# Designing a minibinder against RsmD

The target is the bacterial 16S rRNA (guanine(966)-N(2))-methyltransferase RsmD.

Target sequence: MRVIRGKYGHRRFDVPKSFNARPTTDFAKENLFNILSNRFDFEGLSAIDLFSGTGSIALELVSRGCSSVTSIEKRREHAAFIRNLIKHLNEENCWRVFETDVFLFLERNKVCHRYDLVFADPPYALTELEQLPTKVLESNILAEDGLFILEHPKDFSFTEHPRFEEHRAYGSVNFTFFR

Starting minibinder sequence: QPSEEELEAMSKFRLIHRAQELIQELEEAGRISERQKKEYFDALMEIDYEDDPNAKALLLALIRRLRRI

The predicted pose of the binder on its target:
């Protein structure tokens, strides 16, 4: 995976091929972060990467100066990869990973308005994908002026959701923004 | 292993990382089961969820308990 800008900009980090991970394309990630950088100064922000995978989005957030980044990753080997990356980069003071299920995390959350940025890139086969925006937004983890971003396949549409803000497509990658 | 004084000086985030490292080592050594490891990881997640003024104290207590296993 490649970091686009910030502290680790232009660096590449090898991901084991055994992970069989669906990477967000460099094109899609670059366009996403162009939007985010126009809206936010990343320094001082708290962010969470739901379904963190190999940590590509989380690492970009760390590289851009987010003061607190949380990765949620259910799969043992992927969570361990992220944990080892955090140690290798000496980022333990701002980036943490929890090996747990996203829906369990959301159910157990007791702190309202904690995150300025919430990102979710669920597996496209996730049966709960259509309900995910409602579950995230009703959990109240999103800060008052925060932004929730969902990556999803083109066959889903969230334009009718009461908290829908915007939809962007970059090839086969779709981002829907909620407030 | 870090001293008690060193642990008390660590940030909440670093204490979480230290606890996760201990839990992983215990499971790899066969001293706790994979199920017990998951339970400990869930407990760490719950401590981190809380905007609890006692979060560091809870983490230190957990680390002390893990060291006795």
């Amino acid at each position: 995976m490649r970091v686009i800008r910030g502290k680790y900009g232009h660096r590449r980090f090898d991901v084991p091929k055994s992970f069989n991970a669906r990477p967000t394309t460099d094109f899609a990630k670059e366009n996403l972060f162009n939007i985010l950088s126009n809206r936010f100064d990343f320094e001082g922000l708290s962010a969470i990467d739901l379904f963190s995978g190999t940590g590509s989005i989380a690492l970009e957030l760390v590289s851009r100066g987010c003061s607190s980044v949380t990765s949620i990753e259910k799969r043992r080997e992927h969570a361990a990869f992220i944990r080892n990356l955090i140690k290798h980069l000496n980022e333990e003071n701002c980036w943490r990973v929890f090996e747990t299920d996203v829906f369990l995390f959301l159910e157990r959350n007791k702190v309202c308005h904690r995150y300025d940025l919430v990102f979710a890139d669920p597996p496209y086969a996730l049966t709960e994908l259509e309900q995910l925006p409602t579950k995230v937004l009703e959990s109240n983890i999103l800060a008052e002026d925060g932004l929730f971003i969902l990556e999803h396949p083109k066959d889903f549409s969230f334009t009718e959701h009461p908290r829908f803000e915007e939809h962007r497509a970059y090839g086969s990658v779709n981002f829907t923004f909620f407030r | 292993q870090p001293s008690e004084e060193e642990l008390e000086a660590m940030s909440k985030f670093r204490l979480i990382h230290r606890a996760q490292e201990l839990i992983q080592e215990l499971e790899e050594a066969g001293r706790i089961s994979e199920r017990q490891k998951k339970e400990y990881f869930d407990a760490l997640m719950e401590i981190d969820y809380e905007d609890d003024p006692n979060a560091k104290a809870l983490l230190l207590a957990l680390i002390r308990r893990l060291r006795r296993i």

Every structure and verdict here comes from computational prediction, not from measured binding.

1. The first design makes two changes to the starting binder, R14H and Q20M, and is predicted to be strongly deleterious. In the binder's second helix, Arg14 rests against target Glu92 and Asn93, while Gln20 hydrogen-bonds to the backbone of target Val97. The variant has no reliable placement on the target. Methionine cannot reproduce that hydrogen bond, which may matter, but the two effects cannot be separated. The starting binder remains the reference, the best design so far.

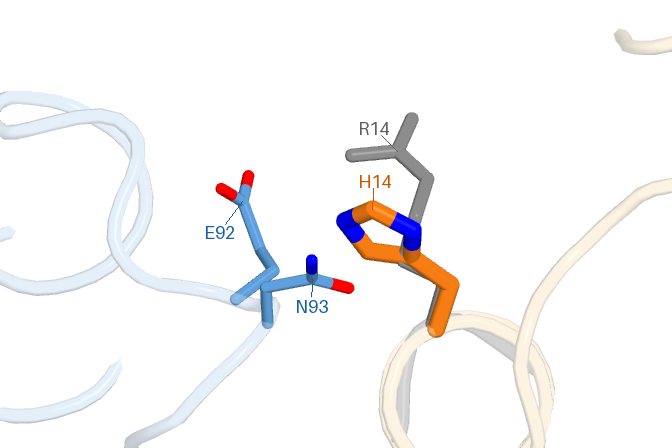
R14H beside target Glu92 and Asn93, with the old side chain in gray, the new one in orange and target residues in blue. Only one of the repeated predictions is pictured each time, with dashes for its possible hydrogen bonds; the text follows the consensus of the predictions, so the two can differ.

2. F13T, also in the second helix, is predicted to be neutral. Binder Phe13 lies against target Asn93, Cys94 and Arg96. Threonine gives up Cys94 but adds a hydrogen bond to Arg96, while binder Arg14 loses touch with target Asn93. The polar contact plausibly offsets the lost packing. The reference is unchanged.

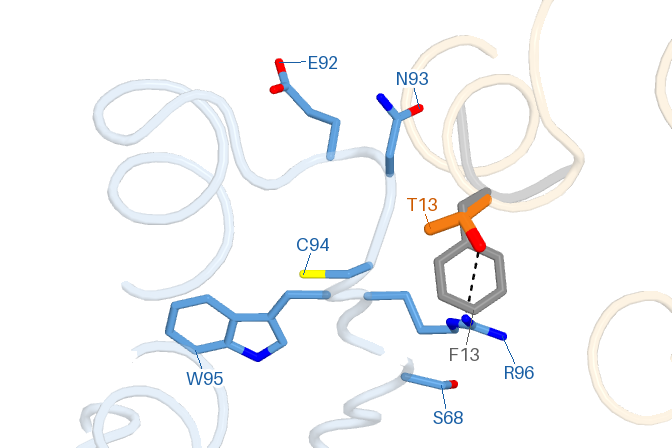
F13T with target Asn93, Cys94, Trp95 and Arg96.

3. Together, K37Y and K38L in the third helix are predicted to be strongly deleterious. Binder Lys37 sits near the like charge of target Arg76, and binder Lys38 has no consistent partner. Although the design removes that possible repulsion, it cannot be placed with confidence. The contacts do not explain why, and both lysines stay.

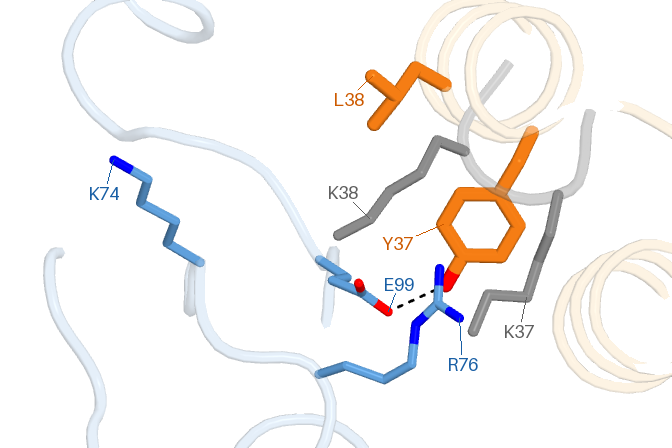
K37Y and K38L near target Lys74, Arg76 and Glu99.

4. Y49A is predicted to be beneficial. In the third helix, binder Tyr49 hydrogen-bonds to the backbone of target Phe105 and leans against Phe105, Arg108 and Asn109. Alanine only grazes target Val111 and Arg114, so its own contacts hardly account for the gain. Perhaps the bulky ring keeps this end of the helix from settling well. This design becomes the reference.

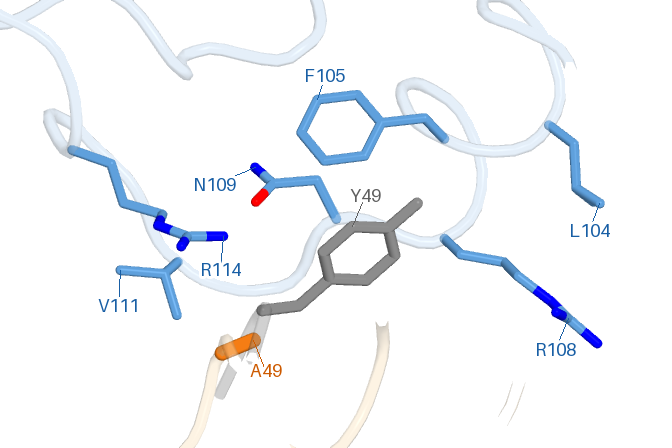
Y49A among target Phe105, Arg108, Asn109, Val111 and Arg114.

5. The next design adds K37R, a change predicted to be beneficial. Binder Arg37 is still close to the positive charge of target Arg76, but it now packs against that residue and forms a salt bridge with target Glu99. Arginine's longer reach and flat guanidinium group probably allow both contacts. Binder His17 loses its contact with target Arg96. The new reference carries Y49A and K37R.

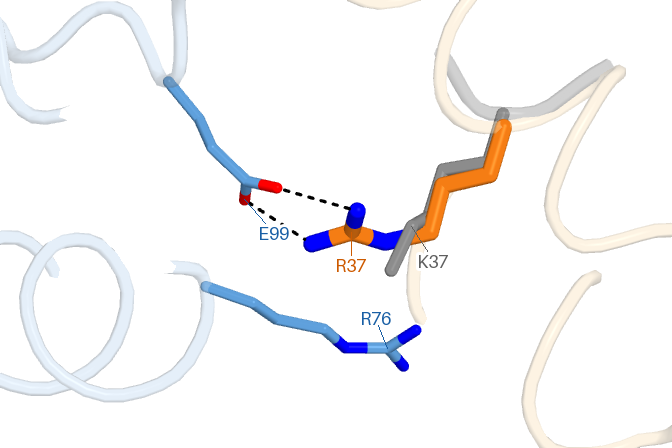
K37R with target Arg76 and Glu99.

6. I16M, in the second helix, is predicted to be deleterious. Binder Ile16 and its replacement both touch target Phe98, so the contacts offer no clear explanation. A rigid, branched side chain may suit this aromatic surface better than a flexible one. The reference keeps isoleucine.

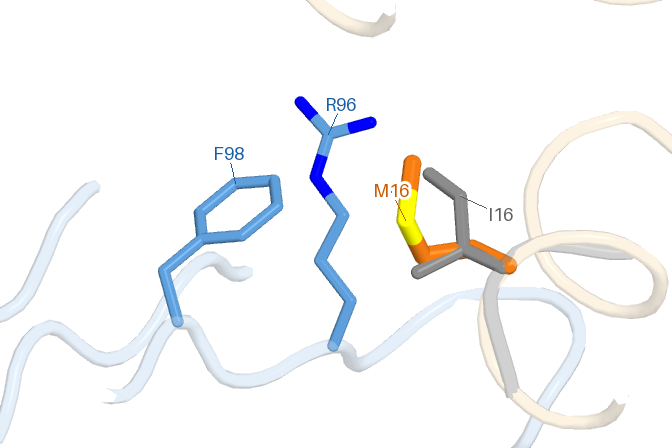
I16M next to target Arg96 and Phe98.

7. Combining F13M with D48R is predicted to be strongly deleterious. Binder Phe13 covers the target stretch from Asn93 to Arg96. Binder Asp48, in the third helix, touches target Phe98 and forms salt bridges with target Arg96 and Arg114. No dependable complex emerges for the variant. An arginine facing those positive charges could be repelled, though neither change is tested alone. Both are dropped.

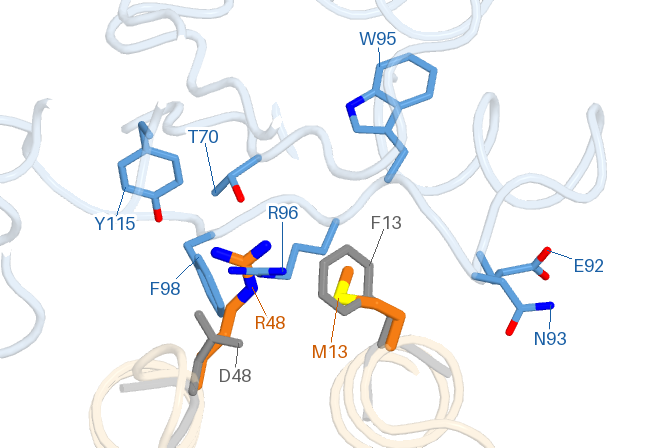
F13M and D48R laid onto the reference's pose, with target Asn93, Arg96, Phe98 and Tyr115.

8. Combining E46D with D48Y is predicted to be beneficial. Binder Glu46 only brushes target Arg108, whereas Asp46 forms a salt bridge with it. Binder Tyr48 gives up the salt bridges of Asp48 but nestles among target Thr70, Arg96, Phe98, Phe105 and His113. It hydrogen-bonds to target Thr70 and Tyr115 and makes a backbone hydrogen bond with His113. A ring with a polar tip seems well matched to this partly aromatic site, although the gain belongs to the pair.

Elsewhere, binder His17 trades its bond to the backbone of target Trp95 for one to that of Arg83, and binder Phe13 leaves target Cys94 and Trp95. Both changes enter the reference.

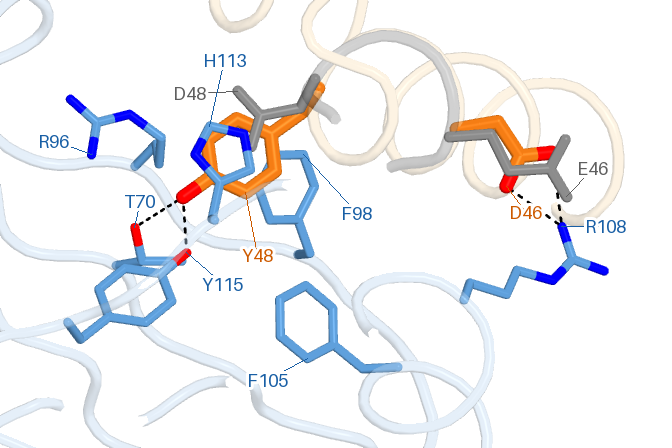
D48Y and E46D with target Thr70, Arg96, Phe98, Phe105, Arg108, His113 and Tyr115.

9. Trimming a side chain with R14A is predicted to be neutral. Binder Arg14 forms a salt bridge with target Glu92 and touches Asn93, both of which alanine scarcely reaches. The bridge between binder Glu21 and target Lys87 also disappears. These charge pairs apparently contribute little, and the reference stands.

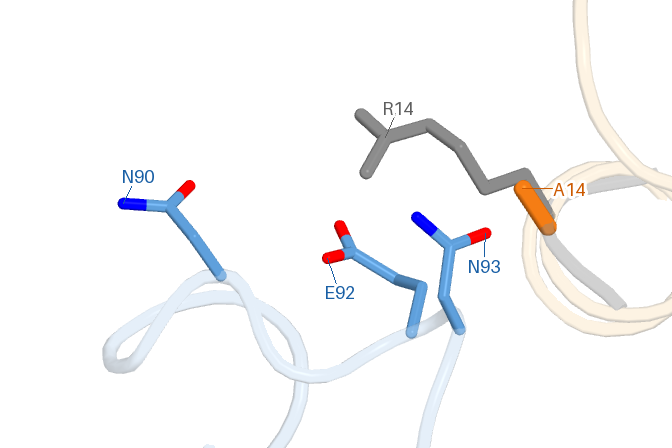
R14A near target Asn90, Glu92 and Asn93.

10. E21Q, in the second helix, is likewise predicted to be neutral. Binder Gln21 still lies against target Lys87 but lacks the charge for glutamate's salt bridge. As in design 9, that bridge appears dispensable, possibly because water competes for both partners. The reference retains Glu21.

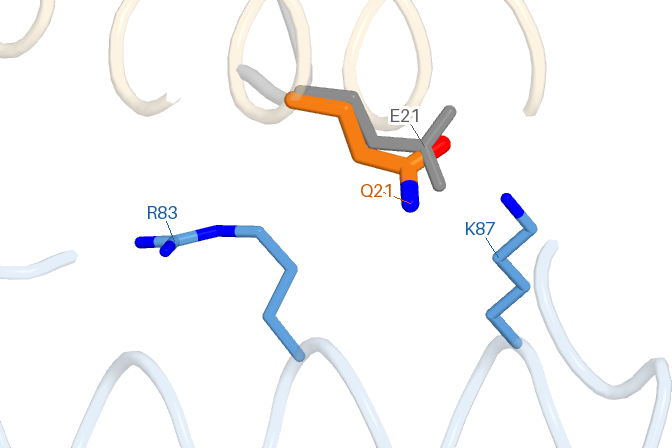
E21Q beside target Arg83 and Lys87.

11. This design pairs F13T with Q24E and is predicted to be neutral. Binder Thr13 again hydrogen-bonds to target Arg96. Further along the second helix, binder Gln24 makes only glancing contact with target Arg76 and Arg83, while Glu24 forms salt bridges with both. It also approaches the negative charge of target Glu99, which may cancel the benefit. Neither change is carried forward.

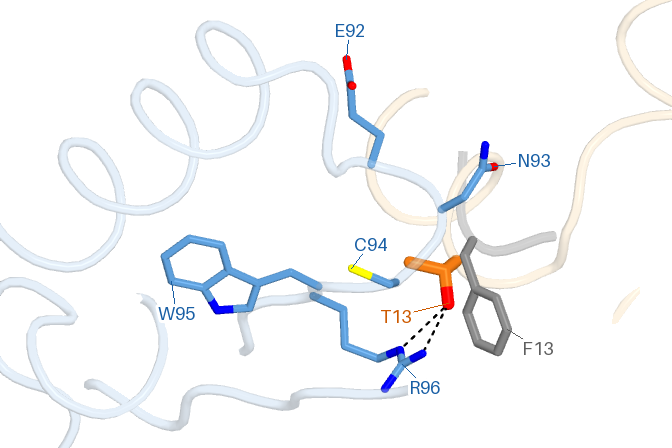
F13T alongside the target stretch from Glu92 to Arg96.

12. R14N is predicted to be deleterious. Binder Asn14 hydrogen-bonds to target Asn93 and loses the salt bridge with Glu92, but alanine loses that bridge without penalty. Meanwhile, binder His17 shifts from target Arg83 and Lys87 toward Glu92, Trp95 and Arg96. This rearrangement might contribute, but the contacts do not settle the cause. Arg14 stays in the reference.

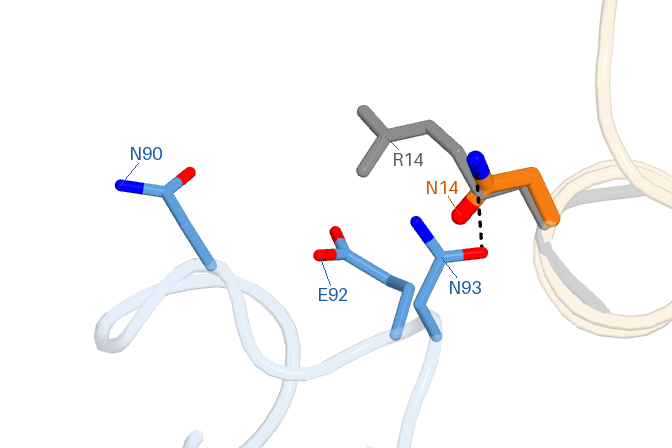
R14N with target Asn90, Glu92 and Asn93.

13. The single change H17D is predicted to be strongly deleterious. From the second helix, binder His17 hydrogen-bonds to the backbone of target Arg83 and fits against Arg83, Ile86, Lys87 and Glu92. With aspartate, the binder finds no convincing position. A likely reason is that a carboxylate cannot donate a hydrogen bond and brings negative charge near target Glu92. The change is discarded.

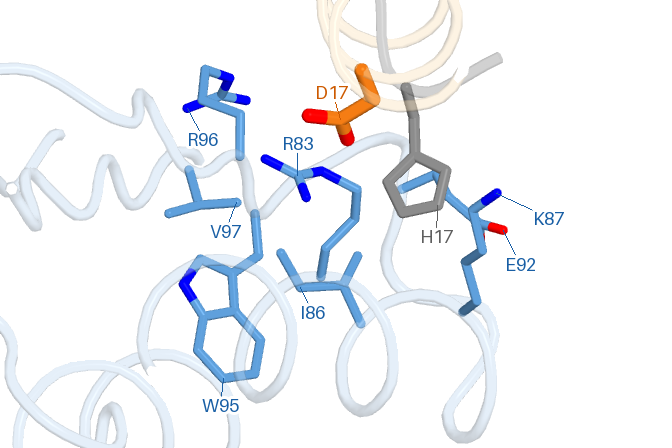
H17D among target Arg83, Ile86, Lys87, Glu92 and Trp95.

14. R14K, which preserves the positive charge, is predicted to be neutral. Binder Lys14 maintains the contact with target Asn93 but not arginine's salt bridge with Glu92. Like the alanine result, this suggests that the bridge is optional. The reference does not change.

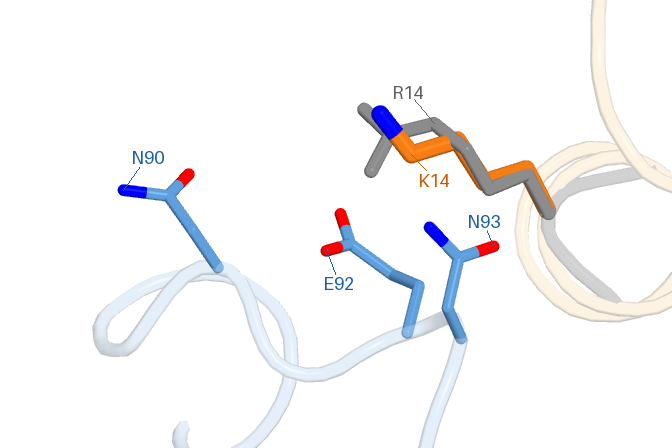
R14K beside target Asn90, Glu92 and Asn93.

15. H17E is predicted to be strongly deleterious. Glutamate reaches further than aspartate, yet the modelled complex again becomes too uncertain to show anything replacing binder His17's contacts around target Arg83 and Ile86. The shared result points to negative charge more than length as the problem. Histidine is retained.

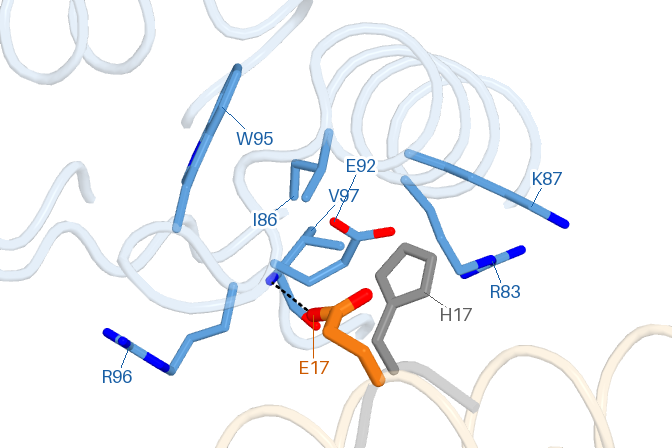
H17E with target Arg83, Ile86, Lys87, Glu92 and Trp95.

16. Removing a hydroxyl group through Y48F is predicted to be deleterious. Binder Phe48 preserves most of the ring packing and the backbone hydrogen bond with target His113, but loses the bonds to target Thr70 and Tyr115 and the contact with Phe105. Binder His17 also loses its bond to target Arg83 and its contact with Lys87. The hydroxyl thus appears to add something that the ring alone cannot, and Tyr48 stays.

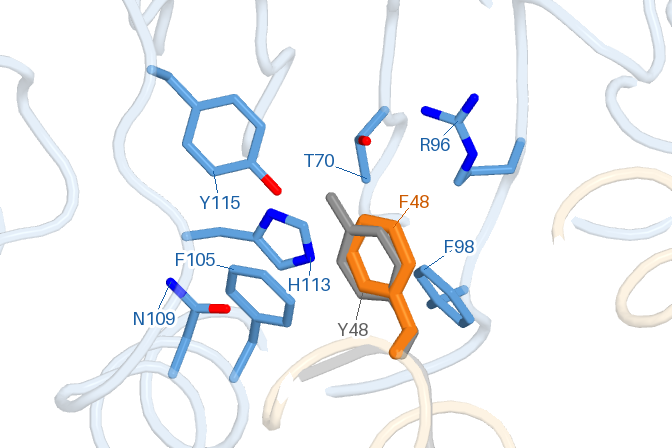
Y48F among target Thr70, Arg96, Phe98, Phe105, His113 and Tyr115.

17. Made together, F13T and H17N are predicted to be neutral. Binder Thr13 adds a hydrogen bond to target Arg96 and a contact with Cys94. Binder Asn17 gives up histidine's contacts with target Arg83, Ile86 and Lys87, and instead hydrogen-bonds to the backbone at target Glu92 and Trp95. An uncharged donor seems acceptable here, at least alongside Thr13. The reference is kept.

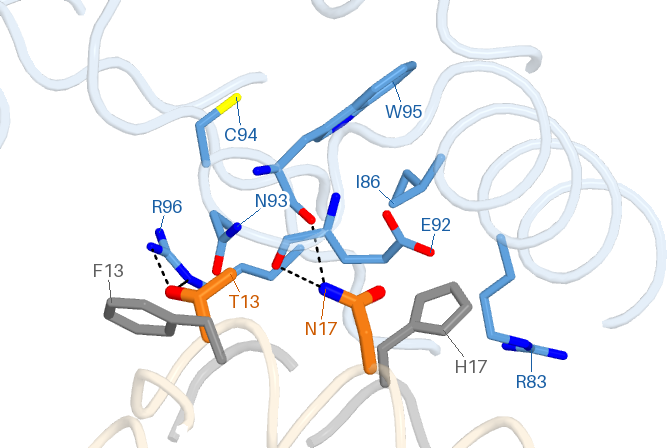
H17N and F13T with target Arg83, Ile86, Glu92, Asn93, Trp95 and Arg96.

18. Q20W is predicted to be strongly deleterious. Binder Gln20 lies against target Arg83 and hydrogen-bonds to the backbone of target Val97, whereas the tryptophan variant has no trustworthy placement. The large ring probably crowds the site and cannot reproduce the amide's bond. This is consistent with design 1, which also replaces Gln20. The change is not adopted.

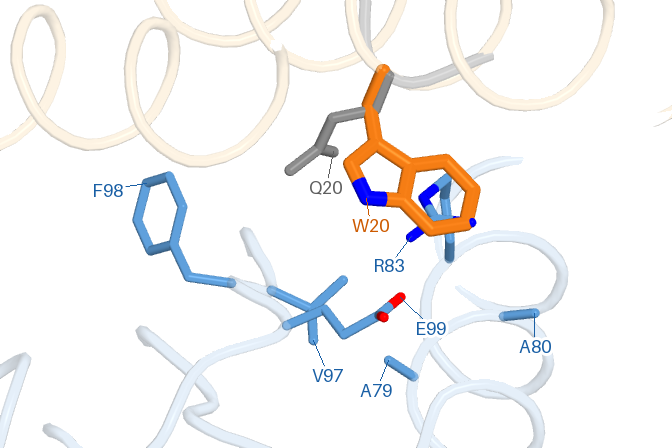
Q20W laid onto the reference's pose, near target Ala79, Ala80, Arg83 and Val97.

The best overall is design 8, which carries K37R, E46D, D48Y and Y49A, all in the third helix. Its interface is modelled with confidence and is predicted to be far better than that of the starting binder.

Final sequence: QPSEEELEAMSKFRLIHRAQELIQELEEAGRISERQRKEYFDALMDIYAEDDPNAKALLLALIRRLRRI

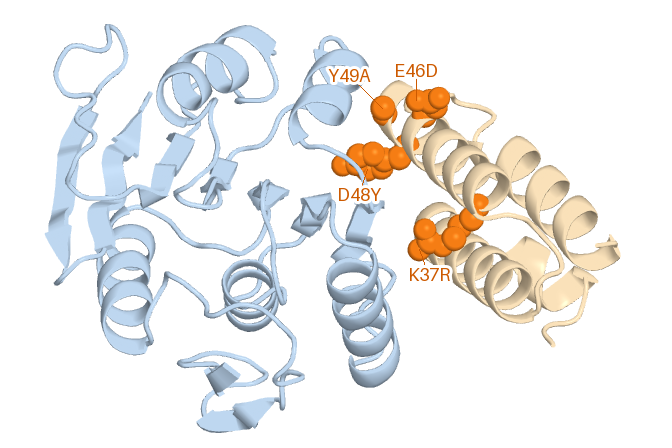
The whole final complex, with the target in pale blue, the binder in pale orange and the side chains that differ from the start as orange spheres.

Against RsmD, the predictions favor a binder whose third helix places tyrosine at position 48, with its ring against target Arg96, Phe98 and Phe105 and its hydroxyl reaching Thr70 and Tyr115. They prefer alanine to tyrosine at binder position 49, and arginine to lysine at 37, where it pairs with target Glu99. Binder Asp46 meets target Arg108, although its separate value is unknown. Binder Phe41 and Met45 supply further packing but are never varied.

In the binder's second helix, the predictions favor side chains that hydrogen-bond to the target's backbone: glutamine at 20 and histidine at 17, where asparagine is tolerated together with Thr13. Isoleucine is preferred to methionine at 16. Other positions are more forgiving, accepting threonine at 13, alanine or lysine at 14, and glutamine at 21.

The predictions argue against acids at binder position 17, tryptophan at 20, asparagine at 14 and loss of the hydroxyl at 48, as well as the pairs R14H with Q20M, K37Y with K38L, and F13M with D48R. Salt bridges alone are a poor guide on this surface, since several come or go without changing the predicted outcome.